# Minibinder mutations against a COQ10 START domain protein

The target is the Coenzyme Q-binding protein COQ10 START domain-containing protein from Campylobacterales.

Target sequence: MMLLNSSILFKMKRTNMFKKKHTFSFSSVLQTTPEKLFDFHSDTNNLPAITPPWIKVSIVDLTLPLQEKSEISLDIKQFGVTMRWVMQIAELKSPNRVCDQALKSPFKSFYHEHVFTAINDTETKLEDIITFELPLYPLSWVALPFVKRDMKKMFAYRHEKSKEILEDG

Starting binder: DPPPTAEQLRLVLILLLMALEPVLTGIDPDGDDDPDDDDDQIIRMPEPERRAYAAKLRAAIAEVLRYMYELAQQ

Folding the sequences together gives this model.
């Protein structure tokens, strides 16, 4: 069976490595419904409960209920440094999607998609998809693999905590 | 592109500093066993290549620190 040769696949991966924008994704299956996940993610007061202990999130400004174009101000402390984030709701489609983008953050750009897809009557796939740019490109690219490593750690914790909260015992 | 903010410079500095130890030691205490992770490929390189990568990290740290110093002079 003839497949794409390794040189073509290798070039495609190398071209991706030099892009300014990068995508990270993480997914889990939860014993819950899309509606419960959507309701949970539509209330930003739930964010501290799923944030890893090495990150401190403080909600500075939040007006509920969230609507498209709602703005959320957060202070996020990591590594002894507090950084201000202002997120804007870009898409709010019950029960399947909550999307936000950074209006202010330490990243050059940051888009976050939360996607909730029913698998069956009892199981739902939770996906987090982040599209981002690091500041100080191309100098910052040497850190990129470790940025993705830290994102993986953070979302792994977040998904486990979400399971603990949203799956009934 | 607008100039970087102090917060953006601090983020990049922190990320570069955090990458130094696993690159220098070849040990990732928080890593999984996924051989396709890009950071695992770097950490698994032989010591001479890891030293070369660490030199790139240190050069990047120096450039960020210079930029922060220049920003503080304004």
């Amino acid at each position: 069976m003839m497949l794409l040769n390794s040189s073509i696949l290798f070039k495609m991966k190398r071209t991706n490595m030099f892009k300014k924008k990068h995508t990270f994704s993480f997914s889990s299956v939860l014993q819950t419904t899309p509606e419960k996940l959507f309701d949970f993610h539509s209330d930003t007061n739930n964010l501290p409960a799923i944030t890893p202990p090495w990150i401190k999130v403080s909600i500075v400004d939040l007006t509920l209920p969230l609507q498209e174009k709602s703005e959320i101000s957060l202070d996020i402390k990591q590594f002894g440094v507090t950084m201000r984030w202002v997120m804007q709701i870009a898409e709010l489609k019950s029960p399947n999607r909550v999307c936000d983008q950074a209006l202010k953050s330490p990243f050059k750009s940051f888009y976050h998609e939360h996607v909730f897809t029913a698998i069956n009557d009892t199981e739902t796939k939770l996906e987090d998809i982040i599209t981002f740019e690091l500041p100080l490109y191309p100098l910052s690219w040497v850190a990129l693999p470790f940025v993705k490593r830290d994102m993986k750690k953070m979302f792994a914790y977040r998904h486990e905590k979400s399971k603990e909260i949203l799956e009934d015992g | 592109d607008p100039p970087p903010t102090a917060e953006q410079l601090r983020l990049v500095l922190i990320l570069l500093l955090m990458a130094l130890e696993p690159v220098l030691t070849g040990i990732d205490p928080d890593g999984d066993d996924d051989p396709d992770d890009d950071d695992d490929q770097i950490i698994r390189m032989p010591e001479p290549e890891r030293r070369a990568y660490a030199a790139k990290l240190r050069a990047a740290i120096a450039e960020v620190l210079r930029y922060m110093y220049e920003l503080a002079q304004q």

All structures and effects on binding here are a model's predictions, not measurements.

## 1. Val64Phe

Problem: What does Val64Phe, in the binder's third helix, do to the starting design?

Solution: Computed binding goes down, so the start remains the current lead. Val64 only grazes target Leu136 and Leu139, and with phenylalanine the model cannot place the binder reliably. The ring may be too bulky here.

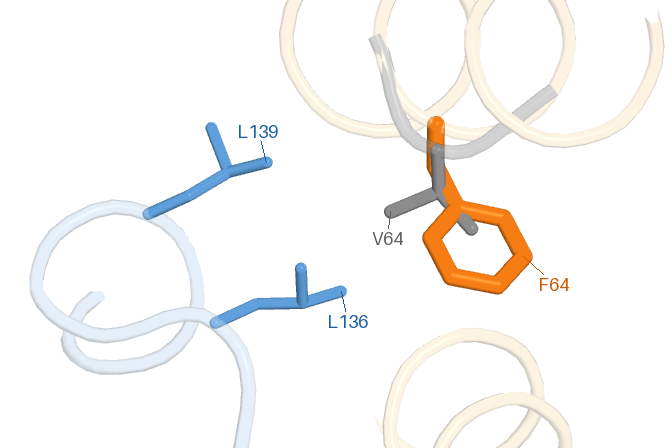
Val64Phe laid onto the earlier pose, with the old side chain gray, the new one orange and target Leu136 and Leu139 blue. Only one of the repeated predictions is pictured each time, with dashes for its possible hydrogen bonds; the text counts only contacts that most of the models share.

## 2. Leu57Ile

Problem: Does Leu57Ile, also in helix 3, make a difference?

Solution: It is predicted to be tolerated, and the lead is unchanged. Both side chains rest against target Val142, which seems indifferent to where they branch.

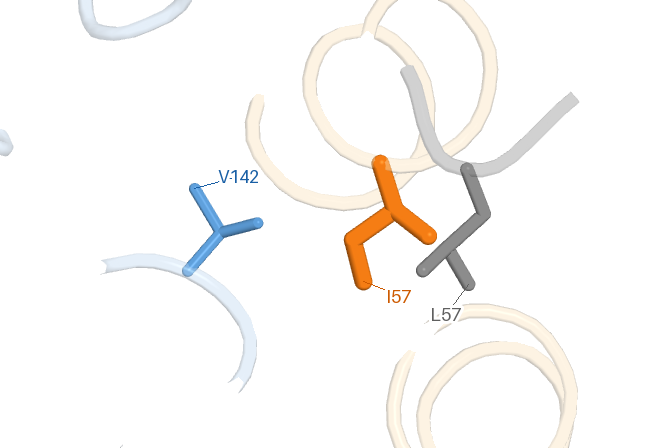
Leu57Ile beside target Val142.

## 3. Leu15Asp, Met18Ile, Tyr53Leu

Problem: How do Leu15Asp and Met18Ile in helix 1 fare with Tyr53Leu in helix 3?

Solution: The candidate scores far below the lead and is dropped. The original residues meet target Val147, Phe79 and Val142 respectively, with Tyr53 also hydrogen-bonding to the Val142 backbone. No dependable pose remains. Burying a charge or losing that bond could be responsible.

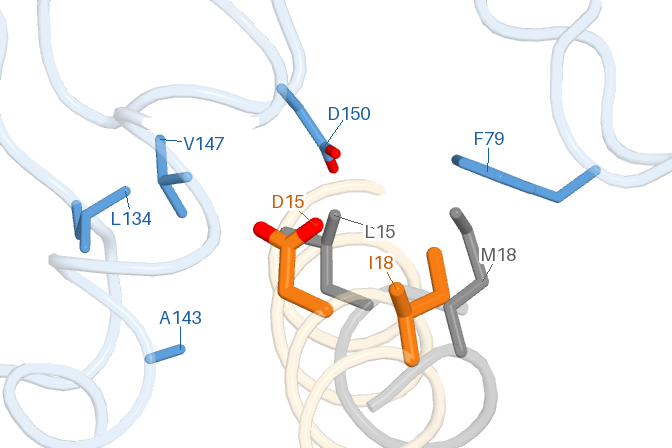
Leu15Asp and Met18Ile with target Phe79, Val147 and Asp150.

## 4. Gln8Lys, Ile42Lys

Problem: What follows from Gln8Lys in helix 1 plus Ile42Lys in helix 2?

Solution: By the model, this candidate is much less likely to bind, and the lead stands. Gln8 lies against target Pro106 and Pro135, and Ile42 against target Pro145 and Phe146. With lysines the placement becomes uncertain, perhaps because these nonpolar patches cannot compensate a charge.

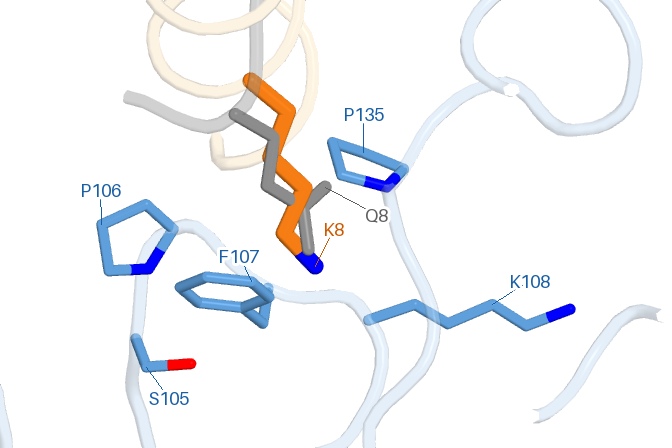
Gln8Lys near target Pro106, Lys108 and Pro135.

## 5. Val12Met, Met18Arg, Asp32Gln

Problem: What happens when Val12Met and Met18Arg in helix 1 join the loop mutation Asp32Gln?

Solution: Computed binding holds about level, and the lead is kept. Met12 retains valine's contacts with target Pro135, Leu136 and Ser140. Arg18 still touches target Phe79 and pairs with Asp150, but approaches the target's like-charged Lys153. Gln32 gives up a salt bridge to target Lys152. Gains and losses may cancel.

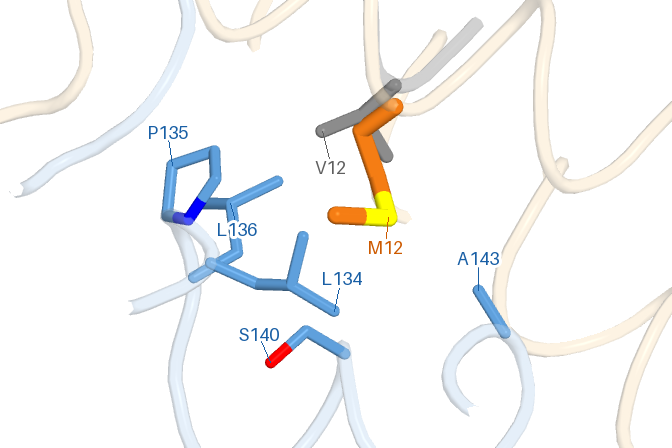
Val12Met with target Pro135, Leu136 and Ser140.

## 6. Asp39Phe

Problem: How does Asp39Phe in helix 2 compare with the current lead?

Solution: It scores far above and becomes the lead. Phenylalanine forfeits the salt bridge to target Arg149 but still lies against target Pro145, Phe146 and Arg149. Binder Leu15 and Met18 now reach Phe146 too. An aromatic ring probably suits this largely nonpolar patch better than a carboxylate, which is costly to strip of water.

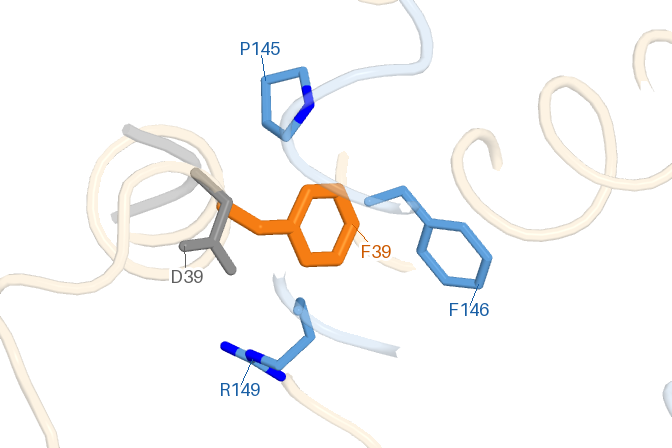
Asp39Phe with target Pro145, Phe146 and Arg149.

## 7. Ile43Tyr, Tyr53Val

Problem: What is the effect of Ile43Tyr in helix 2 together with Tyr53Val?

Solution: The pair is predicted to be severely damaging and is discarded. Ile43 only brushes target Arg149, whereas Tyr53 bonds to the backbone of target Val142. The candidate has no trustworthy pose. Valine cannot make that side-chain bond, though crowding by Tyr43 could also matter.

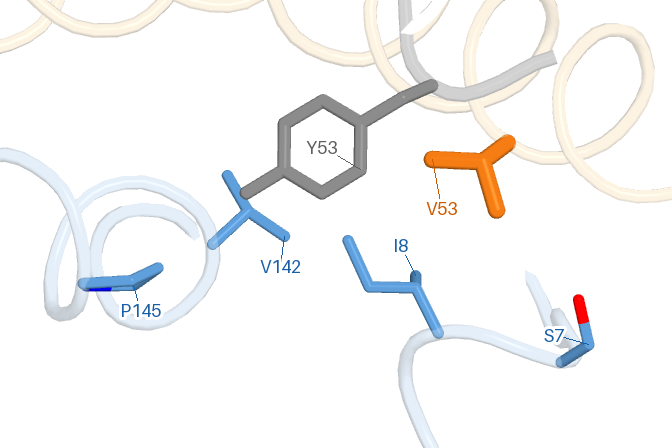
Tyr53Val near target Ile8, Val142 and Pro145.

## 8. Leu15Ala, Asp38Glu

Problem: Where does Leu15Ala, combined with Asp38Glu in helix 2, leave the design?

Solution: Computed binding goes up, and both mutations carry forward. Leu15 presses on target Phe79, Phe146 and Val147, while alanine just skims the surface. Asp38 hardly reaches target Pro145, but the longer glutamate settles against it and forms a salt bridge with target Lys148. That bridge may explain the gain, although neither mutation is tested alone.

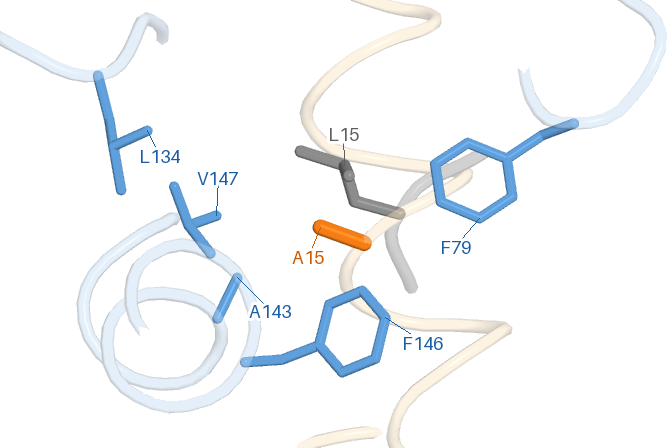
Leu15Ala with target Phe79, Phe146 and Val147.

## 9. Glu7Asp, Leu11Phe, Asp40Ala

Problem: What do Glu7Asp and Leu11Phe in helix 1 do alongside Asp40Ala in helix 2?

Solution: The set is predicted to be advantageous and gives the new lead. Phe11 keeps target Pro106 and Phe107, trading Pro135 for Met83 and Val147. Asp7 stays on target Met83 but loses glutamate's bonds to target Lys104 and the Arg84 backbone. Binder position 40 remains at the fringe of target Arg149. The larger ring plausibly fills a hydrophobic hollow, but its share is not isolated.

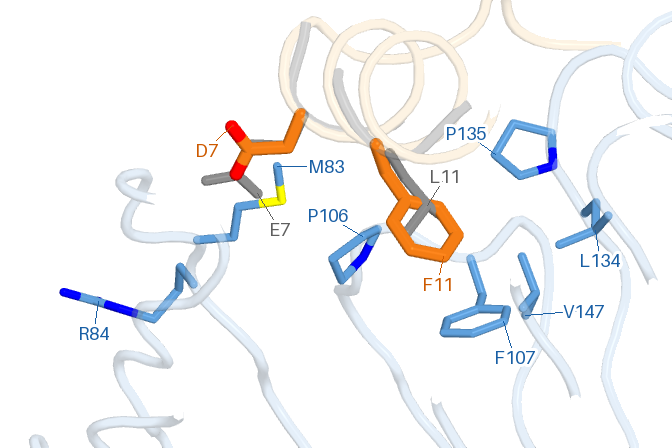
Leu11Phe and Glu7Asp with target Met83, Pro106, Phe107 and Val147.

## 10. Val12Trp, Glu38Tyr, Phe39Ile

Problem: How does the model judge Val12Trp, Glu38Tyr and Phe39Ile together?

Solution: Computed binding falls sharply, so none is kept. The binder shifts as Trp12 leaves target Leu136 and Ser140 for a site including Pro106, Phe107 and Val147. Tyr38 loses the bridge to target Lys148, while Ile39 keeps phenylalanine's partners. Tryptophan's bulk may push helix 1 out of position.

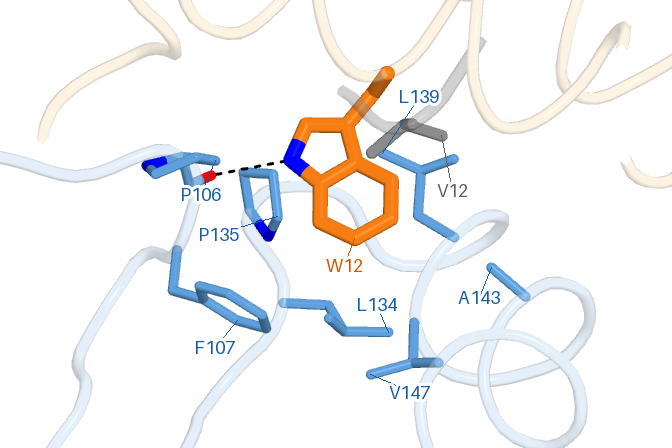
Val12Trp among target Pro106, Phe107, Pro135 and Val147.

## 11. Val12Ala, Asp28Glu

Problem: What comes of Val12Ala with the loop mutation Asp28Glu?

Solution: The model finds this candidate less likely to bind, and the lead stays. Ala12 holds target Leu136 but loses Pro135 and Ser140. Glu28 preserves the bridge to target Arg149, though binder Asp30 loses its own. Alanine may be too small for valine's site.

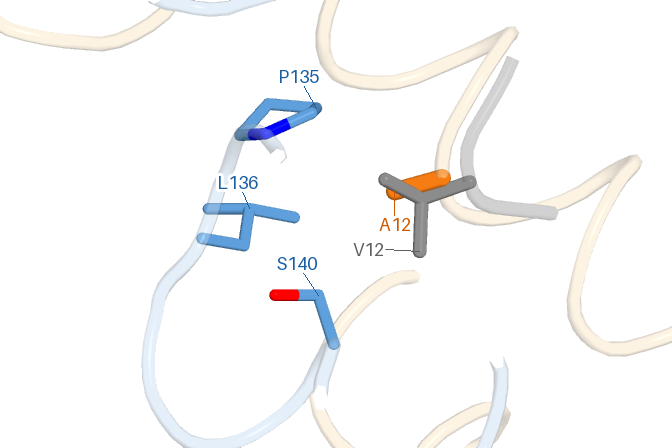
Val12Ala beside target Pro135, Leu136 and Ser140.

## 12. Tyr53Phe, Lys56Ala, Leu57Arg

Problem: How does helix 3 take Tyr53Phe, Lys56Ala and Leu57Arg?

Solution: The candidate scores below the lead and is set aside. Lacking a hydroxyl, Phe53 loses the bond to target Val142 and meets target Ile8 instead. Binder position 56 stays peripheral. Arg57 keeps leucine's contact with Val142 and adds a bond to its backbone, apparently without making up for the other changes.

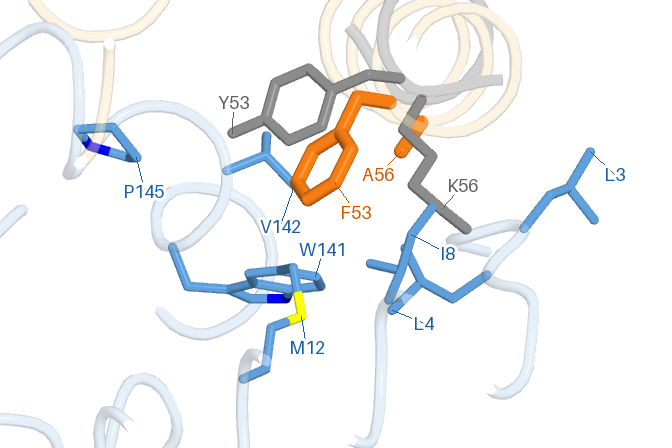
Tyr53Phe and Lys56Ala near target Leu4, Ile8 and Val142.

## 13. Lys56Arg, Leu57Gln

Problem: What about Lys56Arg with Leu57Gln in the same helix?

Solution: The pair scores about even with the lead and is not adopted. Arg56, like lysine, makes only glancing contacts, and Gln57 still leans on target Val142. That contact does not seem to require leucine.

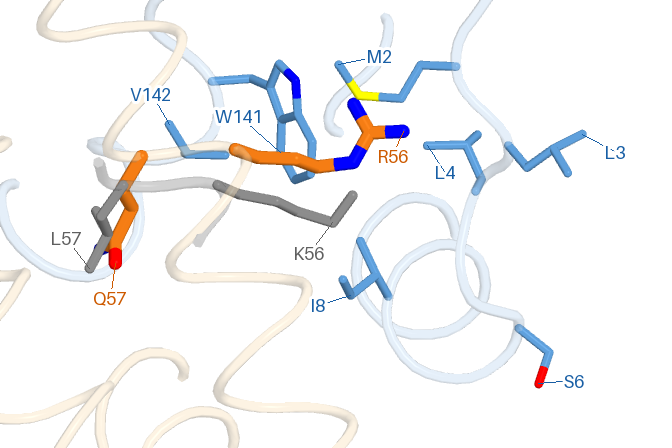
Lys56Arg and Leu57Gln with target Leu4, Trp141 and Val142.

## 14. Phe11Ile, Leu16Trp

Problem: What results from Phe11Ile and Leu16Trp in helix 1?

Solution: They are predicted to be highly damaging, leaving the lead in place. Ile11 abandons phenylalanine's partners for target Phe79. Where Leu16 touches target Ala143, tryptophan also spreads onto Leu139 and Ser140. A vacated hollow, crowding or both could be at fault.

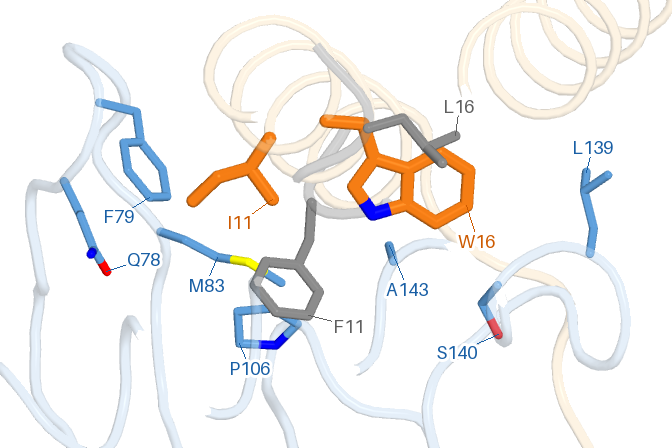
Phe11Ile and Leu16Trp with target Phe79, Met83, Leu139 and Ala143.

## 15. Asp7Glu, Leu9Met

Problem: Do Asp7Glu and Leu9Met in helix 1 alter the prediction?

Solution: Computed binding is essentially unchanged, so the lead is retained. Glu7 exchanges target Met83 for a bridge to Lys104, and Met9 keeps target Leu136. Binder Phe11 loses target Met83 and Val147 at no evident net cost, so those contacts may not explain candidate 9's gain.

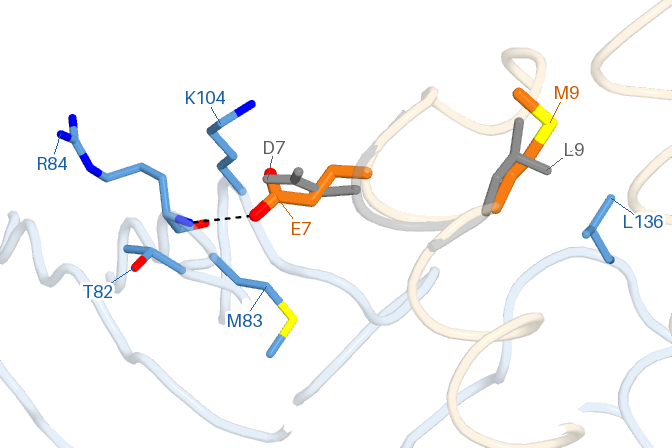
Asp7Glu and Leu9Met with target Met83, Lys104 and Leu136.

## What the target wants

Candidate 9 is the best overall, scoring far above the start with a confidently predicted interface. It carries Glu7Asp, Leu11Phe, Leu15Ala, Asp38Glu, Asp39Phe and Asp40Ala.

Final binder: DPPPTADQLRFVLIALLMALEPVLTGIDPDGDDDPDDEFAQIIRMPEPERRAYAAKLRAAIAEVLRYMYELAQQ

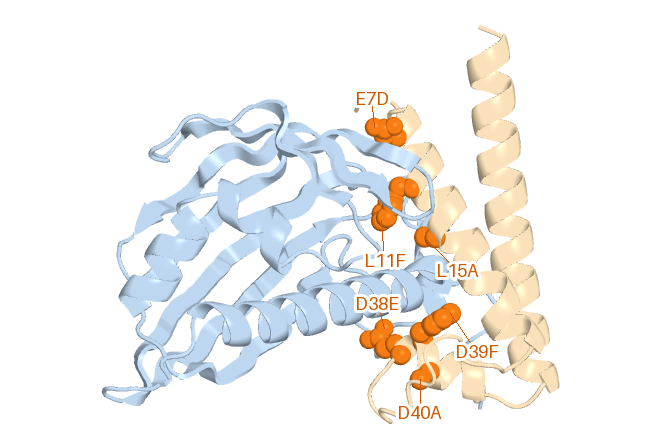
The final complex, with the target pale blue, the binder pale orange and side chains that differ from the start as orange spheres.

The predictions most clearly favor phenylalanine over aspartate at binder position 39, against target Pro145 and Phe146. Combined mutations suggest an aromatic ring at 11, a medium-sized hydrophobic residue at 12, a small nonpolar one at 15, glutamate at 38 for target Lys148, and tyrosine at 53 for the backbone of target Val142. An acidic binder loop faces target Arg149, Lys152 and Lys153, while binder positions 7, 9, 56 and 57 allow some variation.

The model disfavors phenylalanine at binder position 64 and, with less certain attribution, tryptophan at 12 or 16, alanine at 12, aspartate at 15 and lysine at 8 or 42.